User: The target is an NTF2 fold immunity protein from Pseudomonas.

Target sequence: MKTETSKQVLIDFLTRMHHWEDAFYHKQEELDENGEDDSETVKEYKKQLEAIFEEFTINDSKNSERIIDMGCTFPTTYNPNDKIIPVEINDNEAVYLVEQSTGFKSTFRFTLTKSKETWFILKKERLTHNTTWARSTI

Starting nanobody binder: EVQLVESGGGLVQPGGSLRLSCTASGMIYLILLMGWYRQAPGNQRELAATIYGSGSTEYADSVKGRFTISRDKNTVYLQMNSLKPEDTAVYYCHLFAYIEEGVAEDYWGQGTQVTVSS

Predicted structure:
Amino acid sequence: MKTETSKQVLIDFLTRMHHWEDAFYHKQEELDENGEDDSETVKEYKKQLEAIFEEFTINDSKNSERIIDMGCTFPTTYNPNDKIIPVEINDNEAVYLVEQSTGFKSTFRFTLTKSKETWFILKKERLTHNTTWARSTI
Amino acid sequence: EVQLVESGGGLVQPGGSLRLSCTASGMIYLILLMGWYRQAPGNQRELAATIYGSGSTEYADSVKGRFTISRDKNTVYLQMNSLKPEDTAVYYCHLFAYIEEGVAEDYWGQGTQVTVSS
């Protein structure tokens, strides 16, 4: 039975996504270099991403956009080396900032919610240039 | 210094079984994942199985149903059943861990040969 803290759930998500993003990016690069079709790879990686989202996120149509558009960057969007800063943690809600250490160096805000003793990601937001928060694809 | 010590490789007939193990030692703050990659001659290293700190597992399609990854603290195991000649490769233990809070590093074992041949 998982009794993980909200921080541990976020770290696990970042780790799982980091490795998924890295693997998908490099596999597509390999296929492109070899002139090979990527359709089976995309199908396989989509199933993997669906499983991650089912495990870690609240079922919400806004949270499913990444599964439809599976674009990956290099460096990855998520990395456990990113700085994780608690903002507010209470019994049923936890808010963390995640500051990307590489890439675009964005600041994300993750809101997690507890459902039946298990923490899930409710939403992700990104800090805009105007210092406001905008909903971001997970 | 973090070190990975692998064991359990060898020669086995098709249909046979092997159990690989790998123990991580040194200054480890938190294991994020451990896993096994394999590399056949002339091929790139590919993922075989991963187990995350949460206990969740992932497998390559080519080994699903035949291989089982498990972990006990700092030791990861790969139970390989129904082995096929196509499973012949060098198997590398992989560790991704915080060595201190917020500082994750990858570590690799030296590799152990698995040969499936009649």
């Amino acid at each position: 039975m998982k009794t993980e803290t909200s921080k541990q759930v976020l770290i696990d998500f970042l780790t799982r996504m980091h490795h998924w993003e890295d693997a998908f990016y490099h596999k597509q690069e390999e296929l492109d270099e070899n002139g090979e079709d990527d359709s089976e790879t995309v199908k396989e990686y989509k199933k993997q991403l669906e499983a991650i989202f089912e495990e870690f996120t609240i079922n919400d149509s806004k949270n499913s956009e990444r599964i439809i558009d599976m674009g990956c960057t290099f460096p990855t969007t998520y990395n456990p080396n990113d700085k994780i800063i608690p903002v507010e943690i209470n019994d049923n809600e936890a808010v963390y900032l995640v500051e990307q250490s590489t890439g675009f160096k964005s600041t994300f805000r993750f809101t997690l919610t507890k459902s039946k003793e298990t923490w899930f990601i409710l939403k992700k937001e990104r800090l805009t240039h105007n210092t406001t928060w905008a909903r971001s694809t997970i | 210094e973090v070190q990975l010590v692998e064991s359990g490789g060898g020669l086995v007939q098709p249909g046979g079984s092997l159990r690989l193990s790998c123990t991580a030692s040194g200054m480890i703050y938190l294991i994020l994942l451990m896993g096994w990659y394999r590399q056949a001659p002339g091929n790139q290293r590919e993922l075989a199985a991963t187990i995350y700190g949460s206990g969740s597992t992932e497998y390559a399609d080519s080994v699903k149903g035949r291989f089982t990854i498990s972990r006990d603290k700092n030791t990861v195991y790969l139970q390989m059943n129904s082995l096929k000649p196509e499973d012949t490769a060098v198997y590398y233990c992989h560790l991704f861990a915080y060595i201190e809070e917020g500082v994750a590093e990858d570590y690799w074992g030296q590799g152990t040969q698995v040969t499936v041949s009649s």

Model: Every structure and every effect on binding described here is a computed prediction, not a measurement.

User: In the first trial, with the starting design as the reference, does L30Y together with L32F weaken binding?

Model: Yes, predicted binding is far weaker. In the reference, the binder's CDR1 rests L32 against target P80, while L30 only grazes target Q8. The variant has no reliable placement on the target. Aromatic rings may be too bulky here, but the two mutations cannot be judged separately.

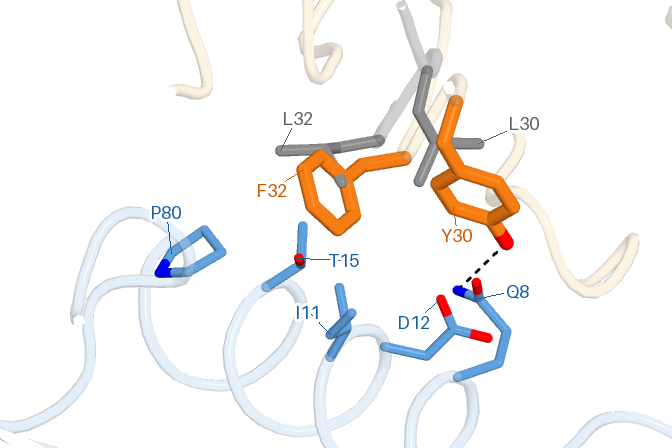
Binder mutations L30Y and L32F near target Q8, I11 and P80, with old side chains gray, new ones orange and target residues blue. Dashes in these pictures mark polar contacts in a single prediction; the text goes by what most predictions agree on, which may be fewer bonds.

User: What is the impact of S54H on binding strength?

Model: Computed binding strength falls sharply. S54, in CDR2, lightly brushes target K2, E4, D12, R16 and E55, and with histidine no dependable complex emerges. A small serine may fit among these charged neighbours where a ring cannot.

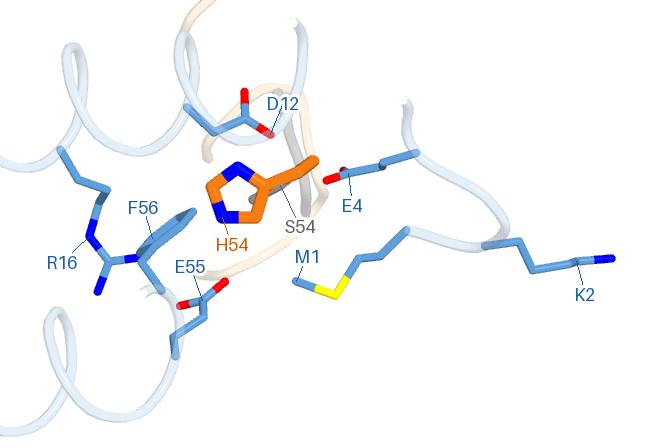
Binder mutation S54H among target K2, E4, D12, R16 and E55.

User: If we introduce A104T, should we expect the binder to improve?

Model: No, expect a steep decline. A104, in CDR3, hydrogen bonds through its backbone to target N81, whereas the variant's position is uncertain. Threonine has the same backbone atoms, so its branched side chain perhaps crowds the site or bends the loop.

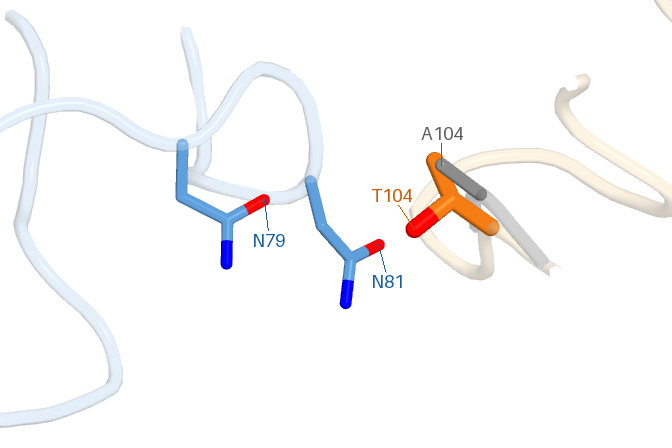
Binder mutation A104T beside target N79 and N81.

User: Is the variant with Y29F and S56Y going to bind the target worse?

Model: No, it is predicted to bind better, and it becomes the reference. In CDR2, S56 hydrogen bonds to target R16 and E55; Y56 instead lies against R16, a reasonable pairing of an aromatic ring with arginine. Binder position 29, in CDR1, makes no lasting contact before or after. That points to Y56, though neither mutation is tested alone.

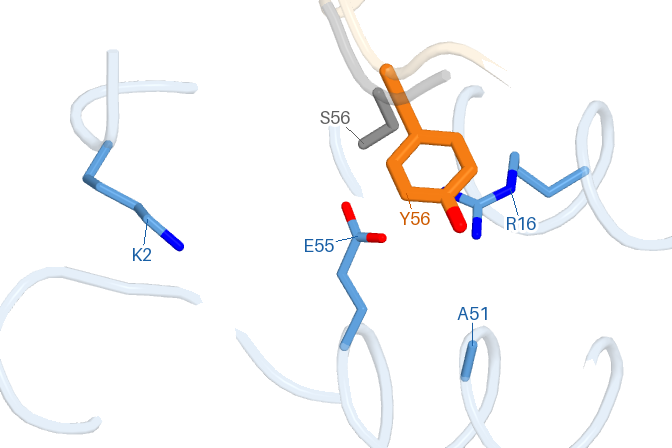
Binder mutation S56Y with target K2, R16, A51 and E55.

User: Does Y56D combined with Y98S leave binding intact?

Model: No, it severely impairs modelled binding, and no clear docking arrangement remains. The binder gives up the Y56 ring on target R16, along with CDR3's Y98, which contacts target I11 and P80 and hydrogen bonds to the P80 backbone. Short polar side chains probably cannot cover these surfaces, but either loss could be responsible.

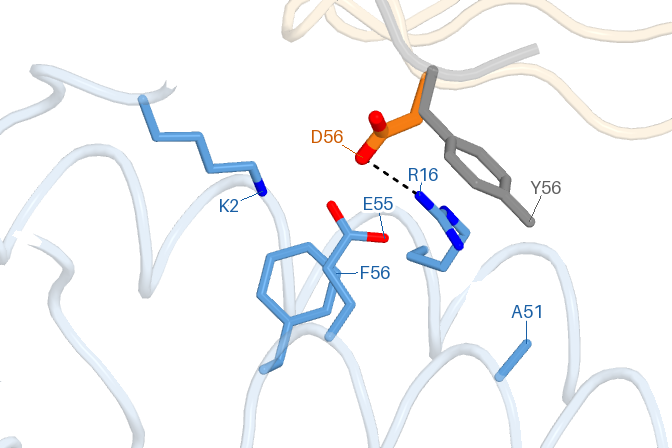
Binder mutation Y56D near target R16, A51 and E55.

User: What consequence does G102T have for binding?

Model: Predicted binding becomes much weaker. G102, in CDR3, only skims target P80 and N81, yet the threonine variant cannot be placed with confidence. Such faint contacts do not explain the drop; the loop may need a backbone shape that glycine adopts more easily.

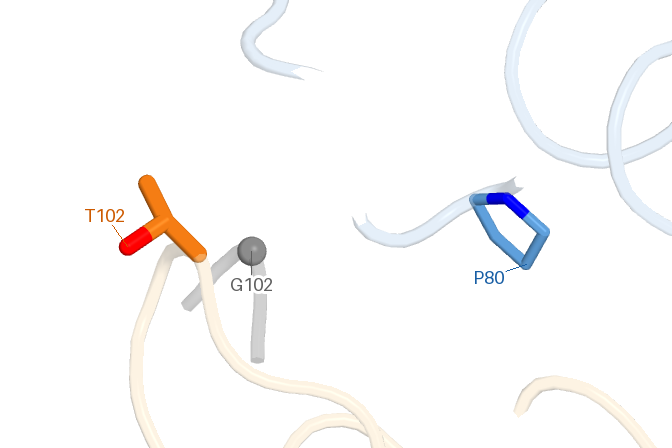
Binder mutation G102T next to target P80.

User: Does pairing L33Y with A104T weaken binding?

Model: Yes, greatly, according to the prediction. The reference sets CDR1's L33 against target H19 and bonds the A104 backbone to target N81, while the variant finds no convincing fit. A104T already does badly alone, so this trial says little about tyrosine at binder position 33.

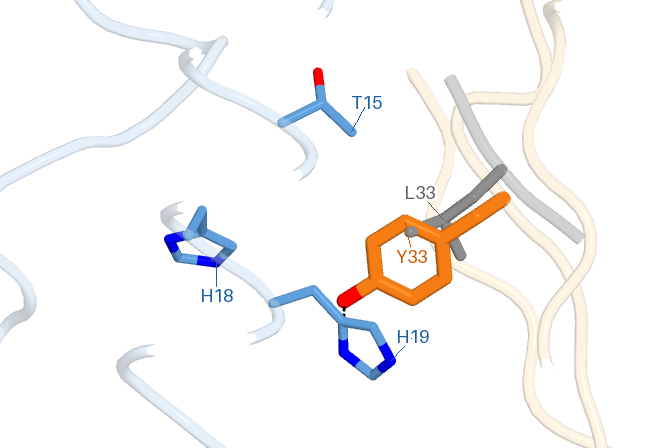
Binder mutation L33Y with target T15, H18 and H19.

User: Identify the impact of L30E on binding strength.

Model: Predicted binding strength decreases. Leucine and glutamate at this CDR1 position both just reach target Q8, and the variant even adds a hydrogen bond from binder T50 to target H19. The contacts leave the decline unexplained.

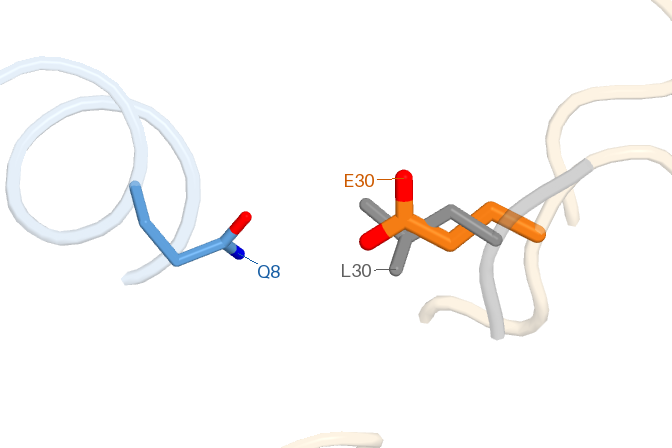
Binder mutation L30E beside target Q8.

User: Should we expect an improvement from E101Y?

Model: No, expect a large decline. E101, in CDR3, forms a salt bridge with target K7, and the tyrosine variant has no trustworthy bound structure. A neutral ring cannot replace that charge pairing, which likely helps anchor the loop.

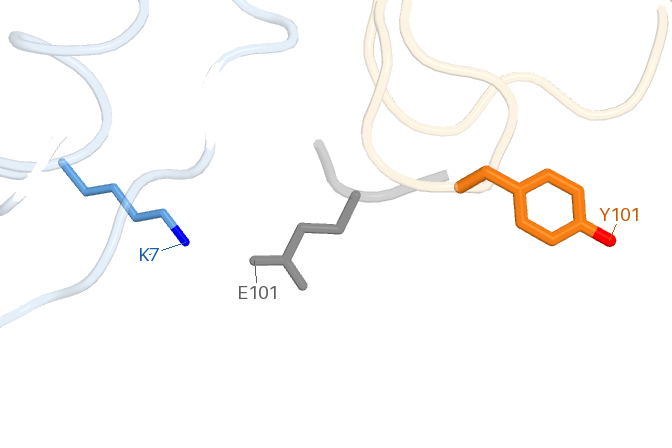
Binder mutation E101Y near target K7, with the variant laid onto the reference's pose.

User: Will the variant with Y56Q and F96N bind worse?

Model: Yes, far worse in the prediction. Binder Y56 leans on target R16, and F96, in CDR3, sits against target H18 and P80. With smaller, polar amides replacing both rings, the binding mode is unresolved. Lost packing is a plausible cause, though each mutation's share is unknown.

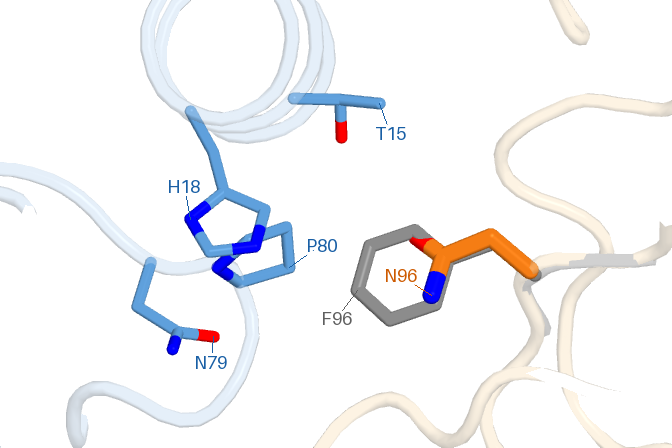
Binder mutation F96N near target T15, H18 and P80, with the variant superimposed on the reference's pose.

User: Does L33M leave binding intact?

Model: Yes, and predicted binding improves, so M33 joins F29 and Y56 in the reference. Methionine keeps leucine's contact with target H19, and binder F96 picks up packing against target T15. The flexible, unbranched side chain may let neighbouring residues settle more closely on the target's helix.

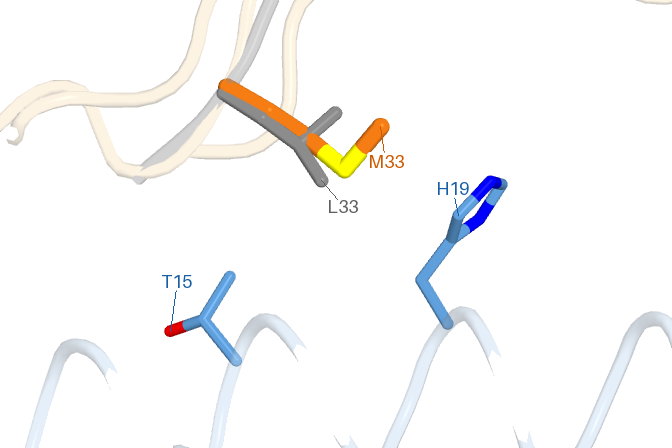
Binder mutation L33M with target T15 and H19.

User: What does Y56R do to binding?

Model: Modelled binding becomes far weaker. Binder Y56 rests on target R16, but the arginine variant has no well-defined position. The mutation removes the ring and would bring positive charges together, so repulsion may add to the lost packing.

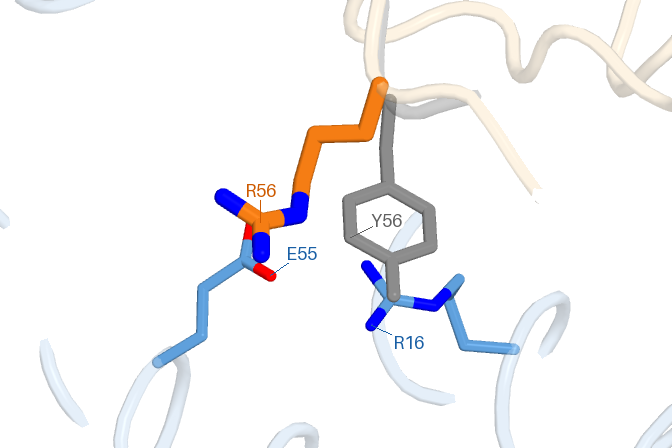
Binder mutation Y56R near target R16 and E55, with the variant overlaid on the reference's pose.

User: Do Y52A and Y56H together weaken binding?

Model: Yes, computed binding drops a great deal. In the reference's CDR2, Y52 covers target T15 and R16, and Y56 also meets R16. The variant docks differently, with A52 making no stable contact and H56 merely brushing target F104 and K105. The tyrosine rings may jointly hold the binder on the helix, though this trial cannot separate their roles.

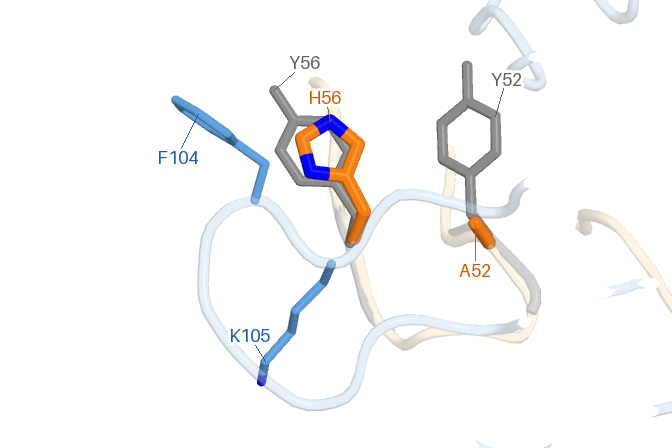
Binder mutations Y52A and Y56H with target F104 and K105, with the old binder laid onto the new pose.

User: How does Y52F affect binding strength?

Model: Predicted binding strength increases greatly, and this variant becomes the reference. Binder F52 keeps the contacts with target T15 and R16 and also reaches H19. Elsewhere, binder M33 gains packing against target T15, and binder E58 gains a hydrogen bond to target H19. Only a hydroxyl is removed, which suggests that a nonpolar ring can nestle closer to the helix, without the cost of burying a polar group.

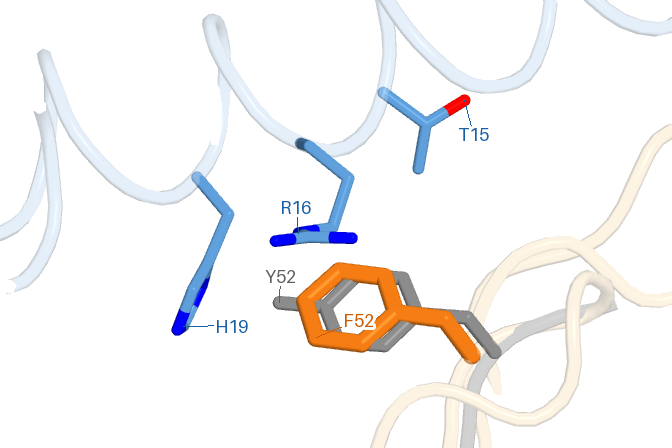
Binder mutation Y52F with target T15, R16 and H19.

User: If we introduce L32M, should the binder improve?

Model: No, a major decline is expected. Binder L32 sits against target P80, and the methionine variant yields no credible complex. Both residues are hydrophobic, so leucine's branched shape may be what this spot needs.

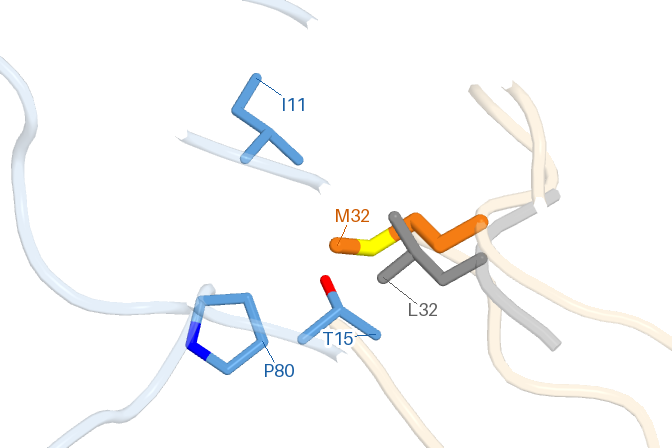
Binder mutation L32M near target I11, T15 and P80.

User: Is the L32S variant going to bind worse?

Model: Yes, it is predicted to bind much worse, and where it sits is unclear. Serine is probably too short and polar to replace binder L32 against target P80. Methionine fares badly too, as does phenylalanine alongside L30Y, which fits a need for both the size and the shape of leucine.

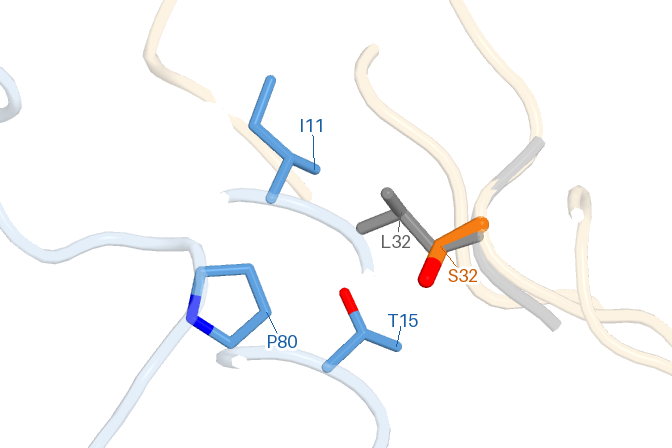
Binder mutation L32S near target I11, T15 and P80, with the variant placed on the reference's pose.

User: Does F96L leave binding intact?

Model: Yes, predicted binding is essentially unchanged, and the reference keeps F96. Its ring presses on target H18 and P80, whereas leucine only grazes T15 and P80. Binder A104 gains packing against target P80, while binder M33 loses its packing on target T15. The new contact may partly offset the losses.

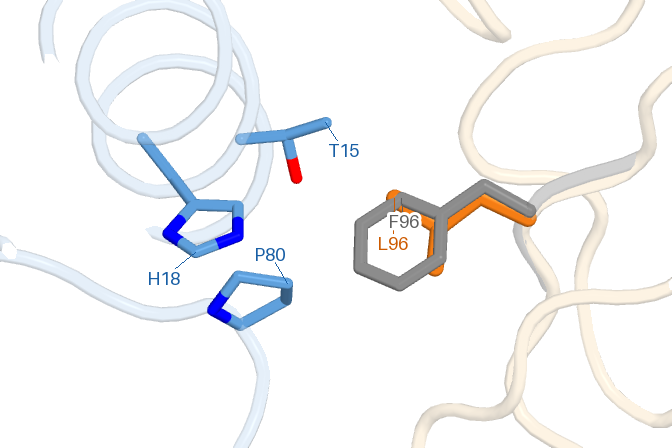
Binder mutation F96L with target T15, H18 and P80.

User: Which design is best overall?

Model: It is the one carrying Y29F, L33M, Y52F and S56Y. It is predicted to bind far better than the start, with a confidently modelled interface.

Final sequence: EVQLVESGGGLVQPGGSLRLSCTASGMIFLILMMGWYRQAPGNQRELAATIFGSGYTEYADSVKGRFTISRDKNTVYLQMNSLKPEDTAVYYCHLFAYIEEGVAEDYWGQGTQVTVSS

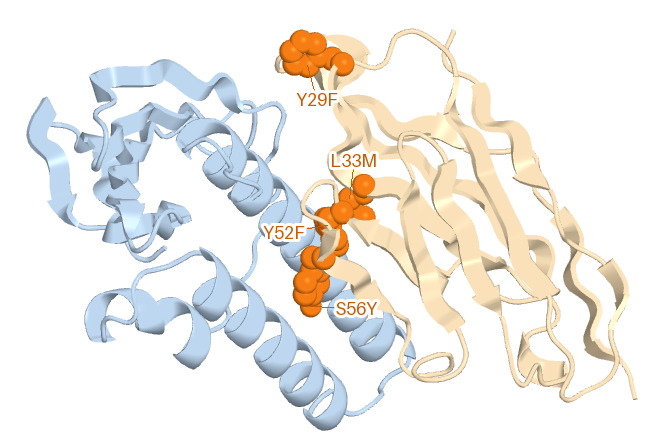
The whole final complex, with the target pale blue, the binder pale orange and the side chains that differ from the start as orange spheres.

User: What does this target want from a binder?

Model: The predictions favor hydrophobic and aromatic packing on the target helix bearing T15, R16 and H19. The binder supplies it with a flexible methionine at 33, a ring without a hydroxyl at 52 and tyrosine at 56, supported by a hydrogen bond from E58.

Around the target's P80 loop, they favor keeping binder L32, Y98 and a hydrophobic residue at 96, where phenylalanine and leucine do about equally well. In CDR3 they also favor an acidic E101 opposite target K7, glycine at 102, and a small A104 whose backbone meets target N81.

They argue against enlarging binder S54, G102 or A104, replacing L32 or E101, putting glutamate at 30 or arginine at 56, and swapping pairs of interface aromatics for smaller or more polar residues. Even a residue that hardly reaches the target may have little freedom to change.